Biochemist: The target is a bacterial ribbon-helix-helix domain protein, the antitoxin component of a toxin-antitoxin system.

Target sequence: MKIRIEADVLSGTAAEIMDQLRGRAFDPTEFPDTESYIWFLQNNVIRTTGLEFPLPEGDVEQQARFIFDRLSKIGALTILEG

Starting antibody Fv: VH: EVQLVESGGGLVQPGGSLRLSCAASGFTVSDYIMHWVRQAPGKGLEWVGALNSEDNTLYNSNLKSRFTISRDTSKNTVYLQMNSLRAEDTAVYYCARLPVLVFISAKDYWGQGTLVTVSS VL: DIQMTQSPSSLSASVGDRVTITCRASESIDYFLSWYQQKPGKAPKLLIYNTNKLQSGVPSRFSGSGSGTDFTLTISSLQPEDFATYYCKQYYSPPYTFGQGTKVEIK

The structures are predictions, and every binding outcome is inferred from them rather than measured.

The first design makes H:A106S, L:S93T and L:P94L, numbering sequentially along the heavy (H:) and light (L:) chains and leaving target residues unprefixed. What happens?

Structural biologist: Predicted affinity increases, so this becomes the template for further mutations. H:Ser106 gains a backbone hydrogen bond to Glu6, while L:Thr93 stays against Arg47. L:Leu94 reaches Thr49 and bonds backbone to backbone with Arg47, plausibly because leucine has the amide hydrogen that proline lacks. The credit cannot be divided among them.

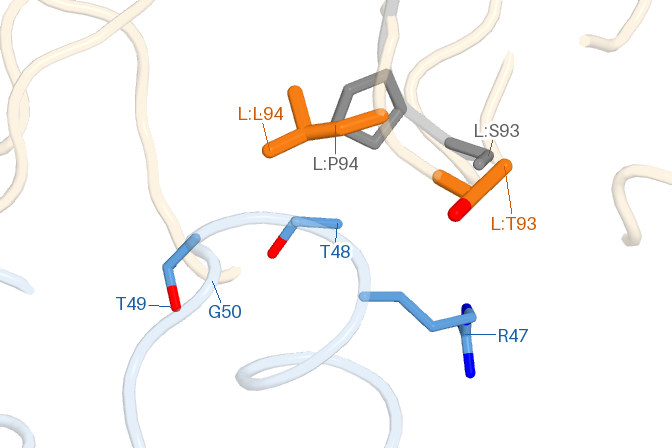
L:P94L and L:S93T beside Arg47, Thr48 and Thr49, with old side chains gray, new ones orange and target residues blue. The close-ups each come from a single predicted structure, whose polar contacts are dashed; the text counts only contacts that most of the models share.

Biochemist: What about H:N52S, L:Y31K and L:N52H?

Structural biologist: That design falls far behind in the prediction. H:Asn52 hydrogen-bonds to the Thr49 backbone and rests against Leu51, and serine seems too short for either job. The L:Leu94 bond also disappears, although both new light-chain residues contact Phe26.

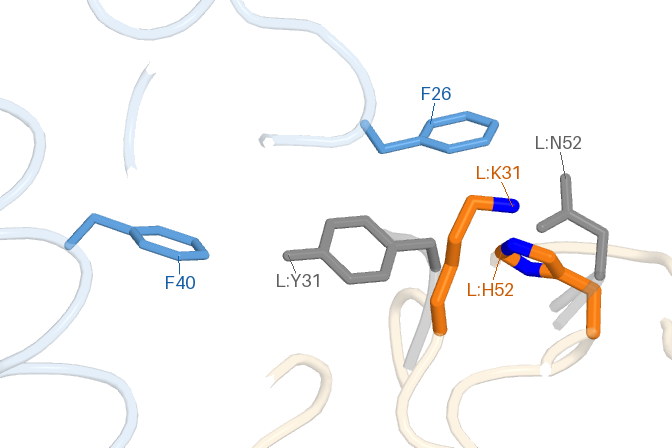
L:Y31K and L:N52H near Phe26 and Phe40.

Biochemist: And H:E54L, H:V100Q and H:I104Q?

Structural biologist: They are predicted to diminish binding sharply. In the template, H:Glu54 forms a salt bridge with Arg70, H:Val100 meets Thr49 and Ile74, and H:Ile104 meets Ile5. Removing the charge and making nonpolar contacts polar could both cost, but the new complex is too uncertain to inspect.

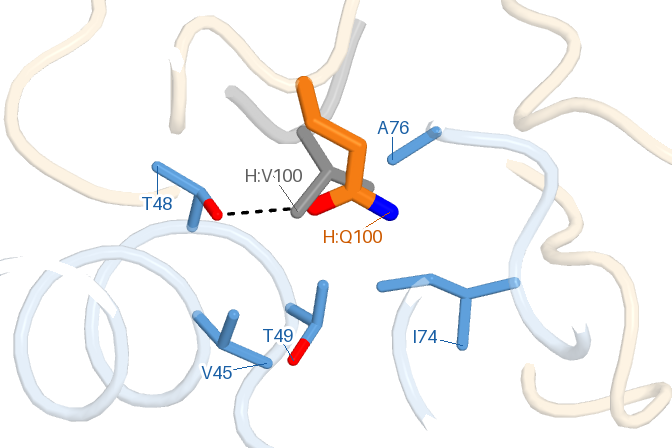
H:V100Q among Val45, Thr49 and Ile74.

Biochemist: How do H:L101H and L:Y92N fare?

Structural biologist: They underperform badly in silico, again without a reliable placement. H:Leu101 normally nestles against Asn44, Val45 and Leu71, a largely nonpolar patch that may suit histidine poorly. Losing the L:Tyr92 ring beside Arg47 could also contribute.

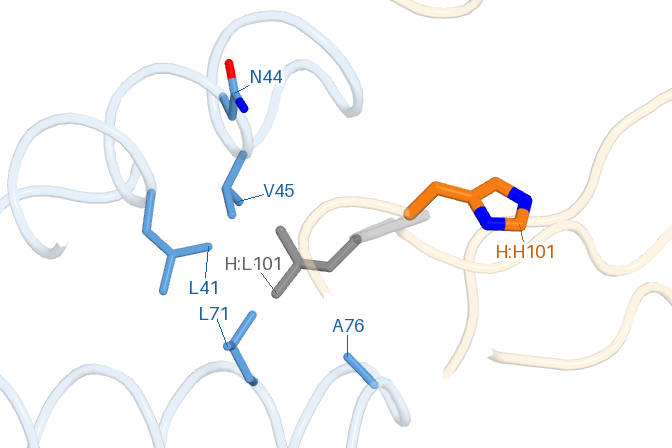
H:L101H among Asn44, Val45 and Leu71.

Biochemist: What do H:S105T, L:N50Q and L:Y92R do?

Structural biologist: Predicted affinity is about level, and the template stays. H:Thr105 sits more snugly against Glu6, while L:Gln50 only grazes Phe26, as asparagine does. L:Arg92 preserves the packing and backbone bond with Arg47, but brings like charges together.

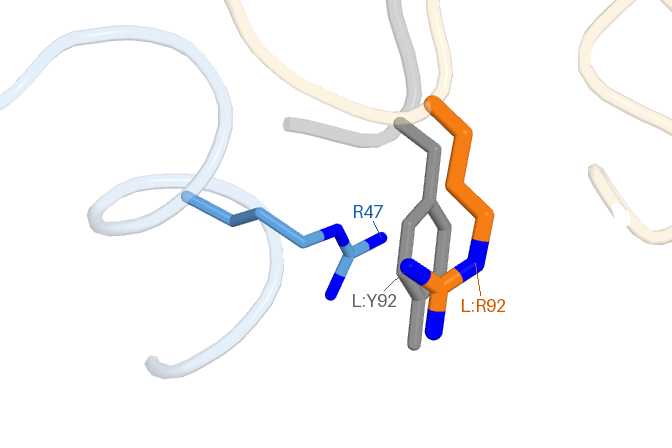
L:Y92R beside Arg47.

Biochemist: And L:Y96F alone?

Structural biologist: It is expected to help, and it joins the template. The ring stays against Thr48 while the hydrogen bond to that residue's backbone goes. Perhaps the bond does not repay the cost of taking tyrosine's hydroxyl out of water.

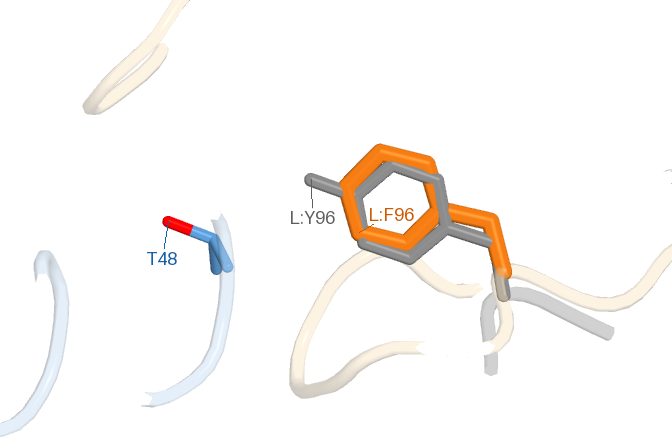
L:Y96F beside Thr48.

Biochemist: What follows from H:D31K, H:Y32M and H:E54Y?

Structural biologist: Predicted affinity decreases. H:Lys31 remains at the fringe, and H:Met32 keeps the Gly75 contact. H:Tyr54 still meets Leu51 but trades the Arg70 salt bridge for a hydrogen bond, so the lost charge is a likely suspect.

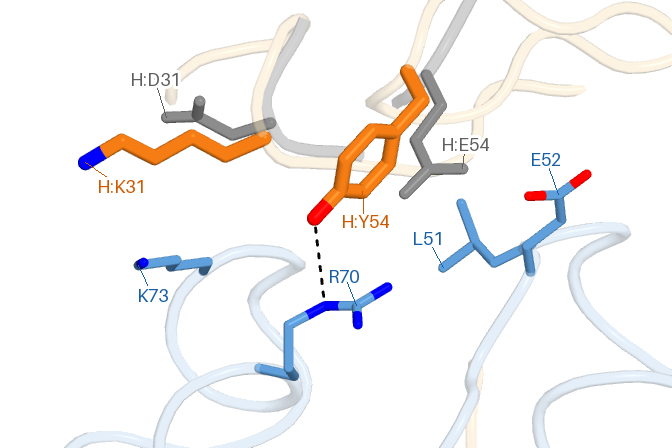
H:E54Y and H:D31K with Leu51, Arg70 and Lys73.

Biochemist: How about H:S53V with L:Y92V?

Structural biologist: The pair is expected to hurt. H:Val53 gains packing against Leu51 and Ile74, but L:Val92 gives up tyrosine's hold on Arg47, and neighboring L:Thr93 loses its bond to that residue's backbone. Those losses may outweigh the gain.

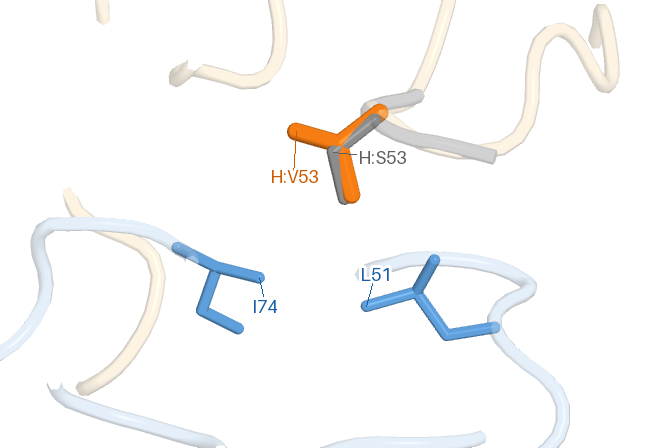
H:S53V near Leu51 and Ile74.

Biochemist: And H:L101W with L:N52W?

Structural biologist: This design underperforms in silico. L:Trp52 makes fuller contact with Phe26, but H:Trp101 only skims Asn44 and loses leucine's contacts with Val45 and Leu71. Tryptophan is probably too bulky for that spot.

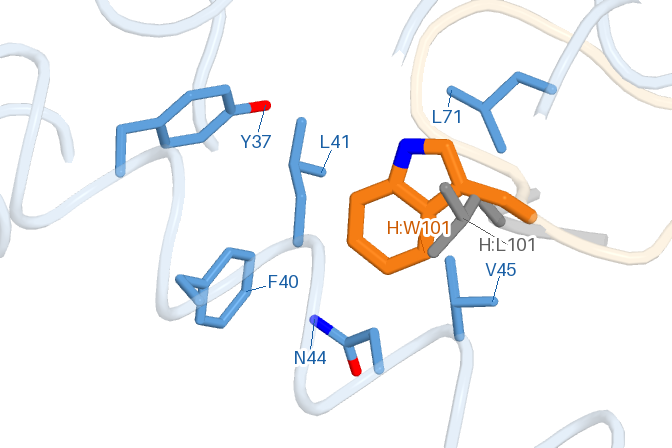
H:L101W with Leu41, Asn44, Val45 and Leu71.

Biochemist: What happens with H:V100M, H:F103P and L:L94K?

Structural biologist: Predicted affinity decreases steeply. H:Met100 exchanges Thr49 for Ala76, and H:Pro103 loses phenylalanine's contact with Leu41, possibly reshaping the loop too. L:Lys94 forfeits both the Arg47 backbone bond and the packing against Thr48 and Thr49.

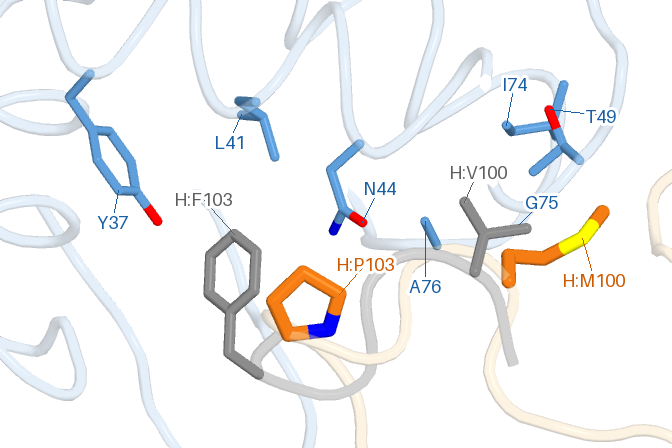
H:V100M and H:F103P with Leu41, Asn44, Ile74 and Ala76.

Biochemist: What about H:D31K with H:I104L?

Structural biologist: Together they are predicted to boost binding, and both carry forward. This time H:Lys31 lies along Lys73, Ile74 and Gly75, which aspartate only brushes, and bonds to the Ser72 backbone. H:Leu104 keeps Ile5 and exchanges Ala76 for Leu21, suggesting that its branching fits this hydrophobic patch better. H:Glu54 also gains a bond to the Glu52 backbone.

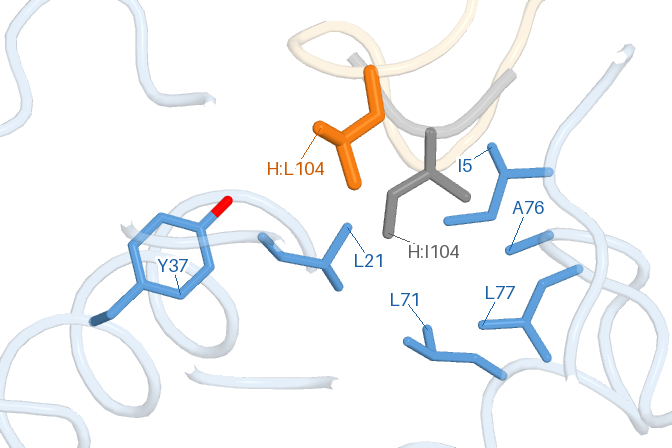
H:I104L among Ile5, Leu21 and Ala76.

Biochemist: And H:S105T, L:T93S and L:L94T?

Structural biologist: They come out behind in the prediction. L:Ser93 loses threonine's bond to the Arg47 backbone, and L:Thr94 no longer reaches Thr49. Yet H:Thr105 gains hydrogen bonding to Glu6, as does H:Val100 to Asn44 and Thr48, so the contacts do not clearly explain the result.

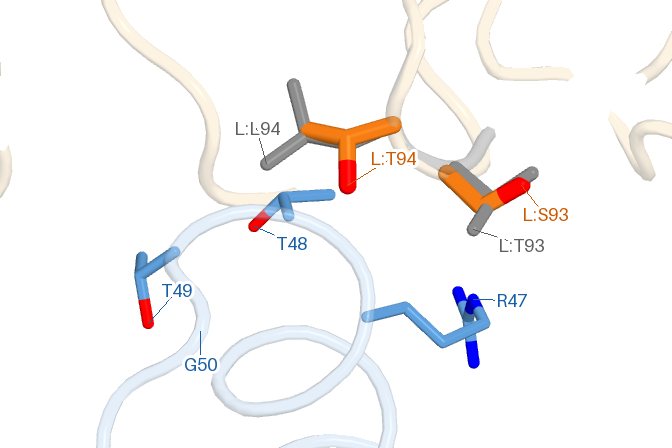
L:L94T and L:T93S beside Arg47, Thr48 and Thr49.

Biochemist: How do H:L104I and L:Y92Q compare with the template?

Structural biologist: They are predicted to diminish binding. Returning to isoleucine drops the Leu21 contact, while L:Gln92 hydrogen-bonds to Arg47 without tyrosine's packing. Either loss could be responsible.

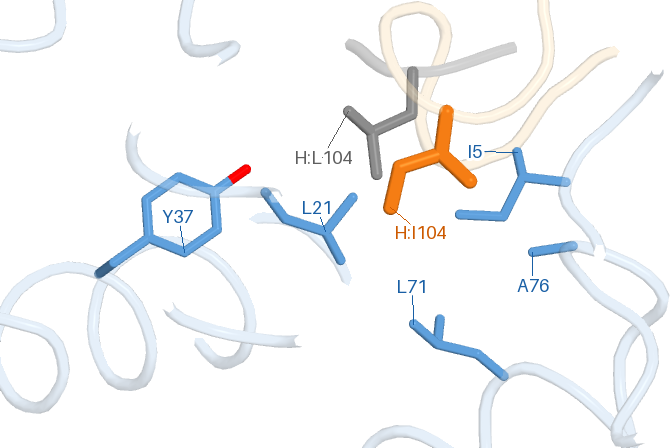
H:L104I near Ile5 and Leu21.

Biochemist: What of H:E54M with H:L58Y?

Structural biologist: These mutations are expected to hurt. H:Tyr58 gains a bond to the Gly50 backbone, but H:Met54 keeps only the Leu51 contact, losing Arg70 and Glu52. That again points to the value of the carboxylate.

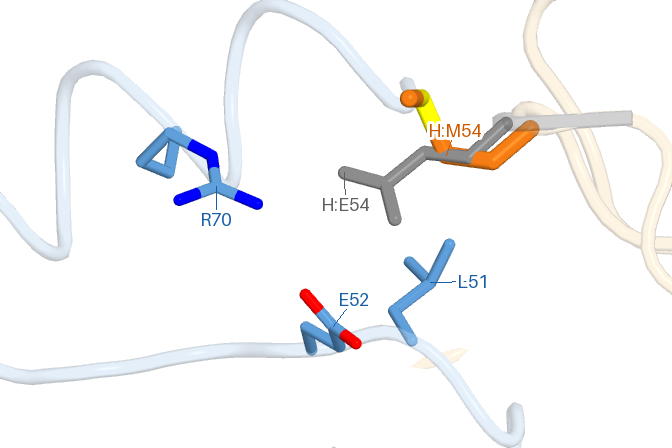
H:E54M with Leu51, Glu52 and Arg70.

Biochemist: And H:K107R with L:Y91D?

Structural biologist: This design comes out ahead in the prediction and becomes the template. H:Arg107 retains lysine's backbone bond to Glu6 without its packing, and L:Asp91, like tyrosine, hardly meets Thr48. These contacts offer little explanation, though H:Leu101 shifts from Ala76 to Asn44 and Val45, so the effect may be indirect.

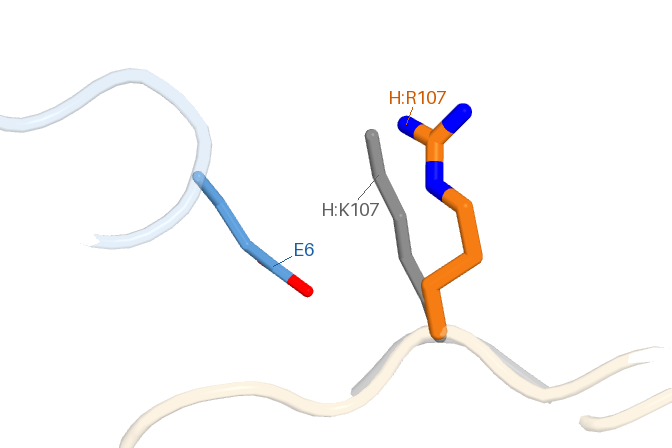
H:K107R beside Glu6.

Biochemist: Which design is best overall?

Structural biologist: That latest template, which far outperforms the start in silico. It carries H:D31K, H:I104L, H:A106S, H:K107R, L:Y91D, L:S93T, L:P94L and L:Y96F, and its interface is predicted with confidence.

Final sequence: VH: EVQLVESGGGLVQPGGSLRLSCAASGFTVSKYIMHWVRQAPGKGLEWVGALNSEDNTLYNSNLKSRFTISRDTSKNTVYLQMNSLRAEDTAVYYCARLPVLVFLSSRDYWGQGTLVTVSS VL: DIQMTQSPSSLSASVGDRVTITCRASESIDYFLSWYQQKPGKAPKLLIYNTNKLQSGVPSRFSGSGSGTDFTLTISSLQPEDFATYYCKQDYTLPFTFGQGTKVEIK

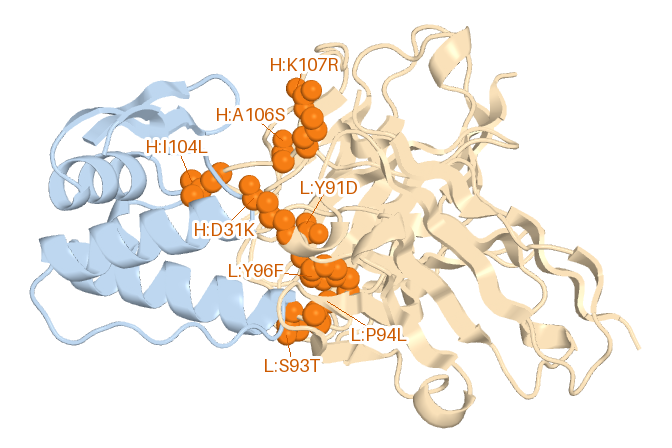
The whole final complex, with the target pale blue, the binder pale orange and side chains that differ from the start as orange spheres.

Biochemist: So what does this target want from a binder?

Structural biologist: The predictions favor a hydrophobic center in CDR-H3: H:Val100 against Thr49, H:Leu101 against Leu41, Val45 and Leu71, H:Phe103 against Phe40 and Leu41, and H:Leu104 against Ile5 and Leu21. Around it they favor polar anchors, with H:Glu54 pairing with Arg70, H:Asn52 bonding to the Thr49 backbone, and H:Ser105 through H:Arg107 bonding to Glu6. In CDR-L3, L:Tyr92, L:Thr93 and L:Leu94 hold Arg47, while nonpolar L:Phe96 covers Thr48.

They disfavor designs that neutralize H:Glu54, shorten H:Asn52, put polar residues, tryptophan or proline into the hydrophobic center, or surrender packing along Arg47 to Thr49. Only L:Y96F is assessed alone, so the other preferences are inferred from combinations. Overall, the predictions favor well-fitted nonpolar side chains and an intact salt bridge over simply adding hydrogen bonds.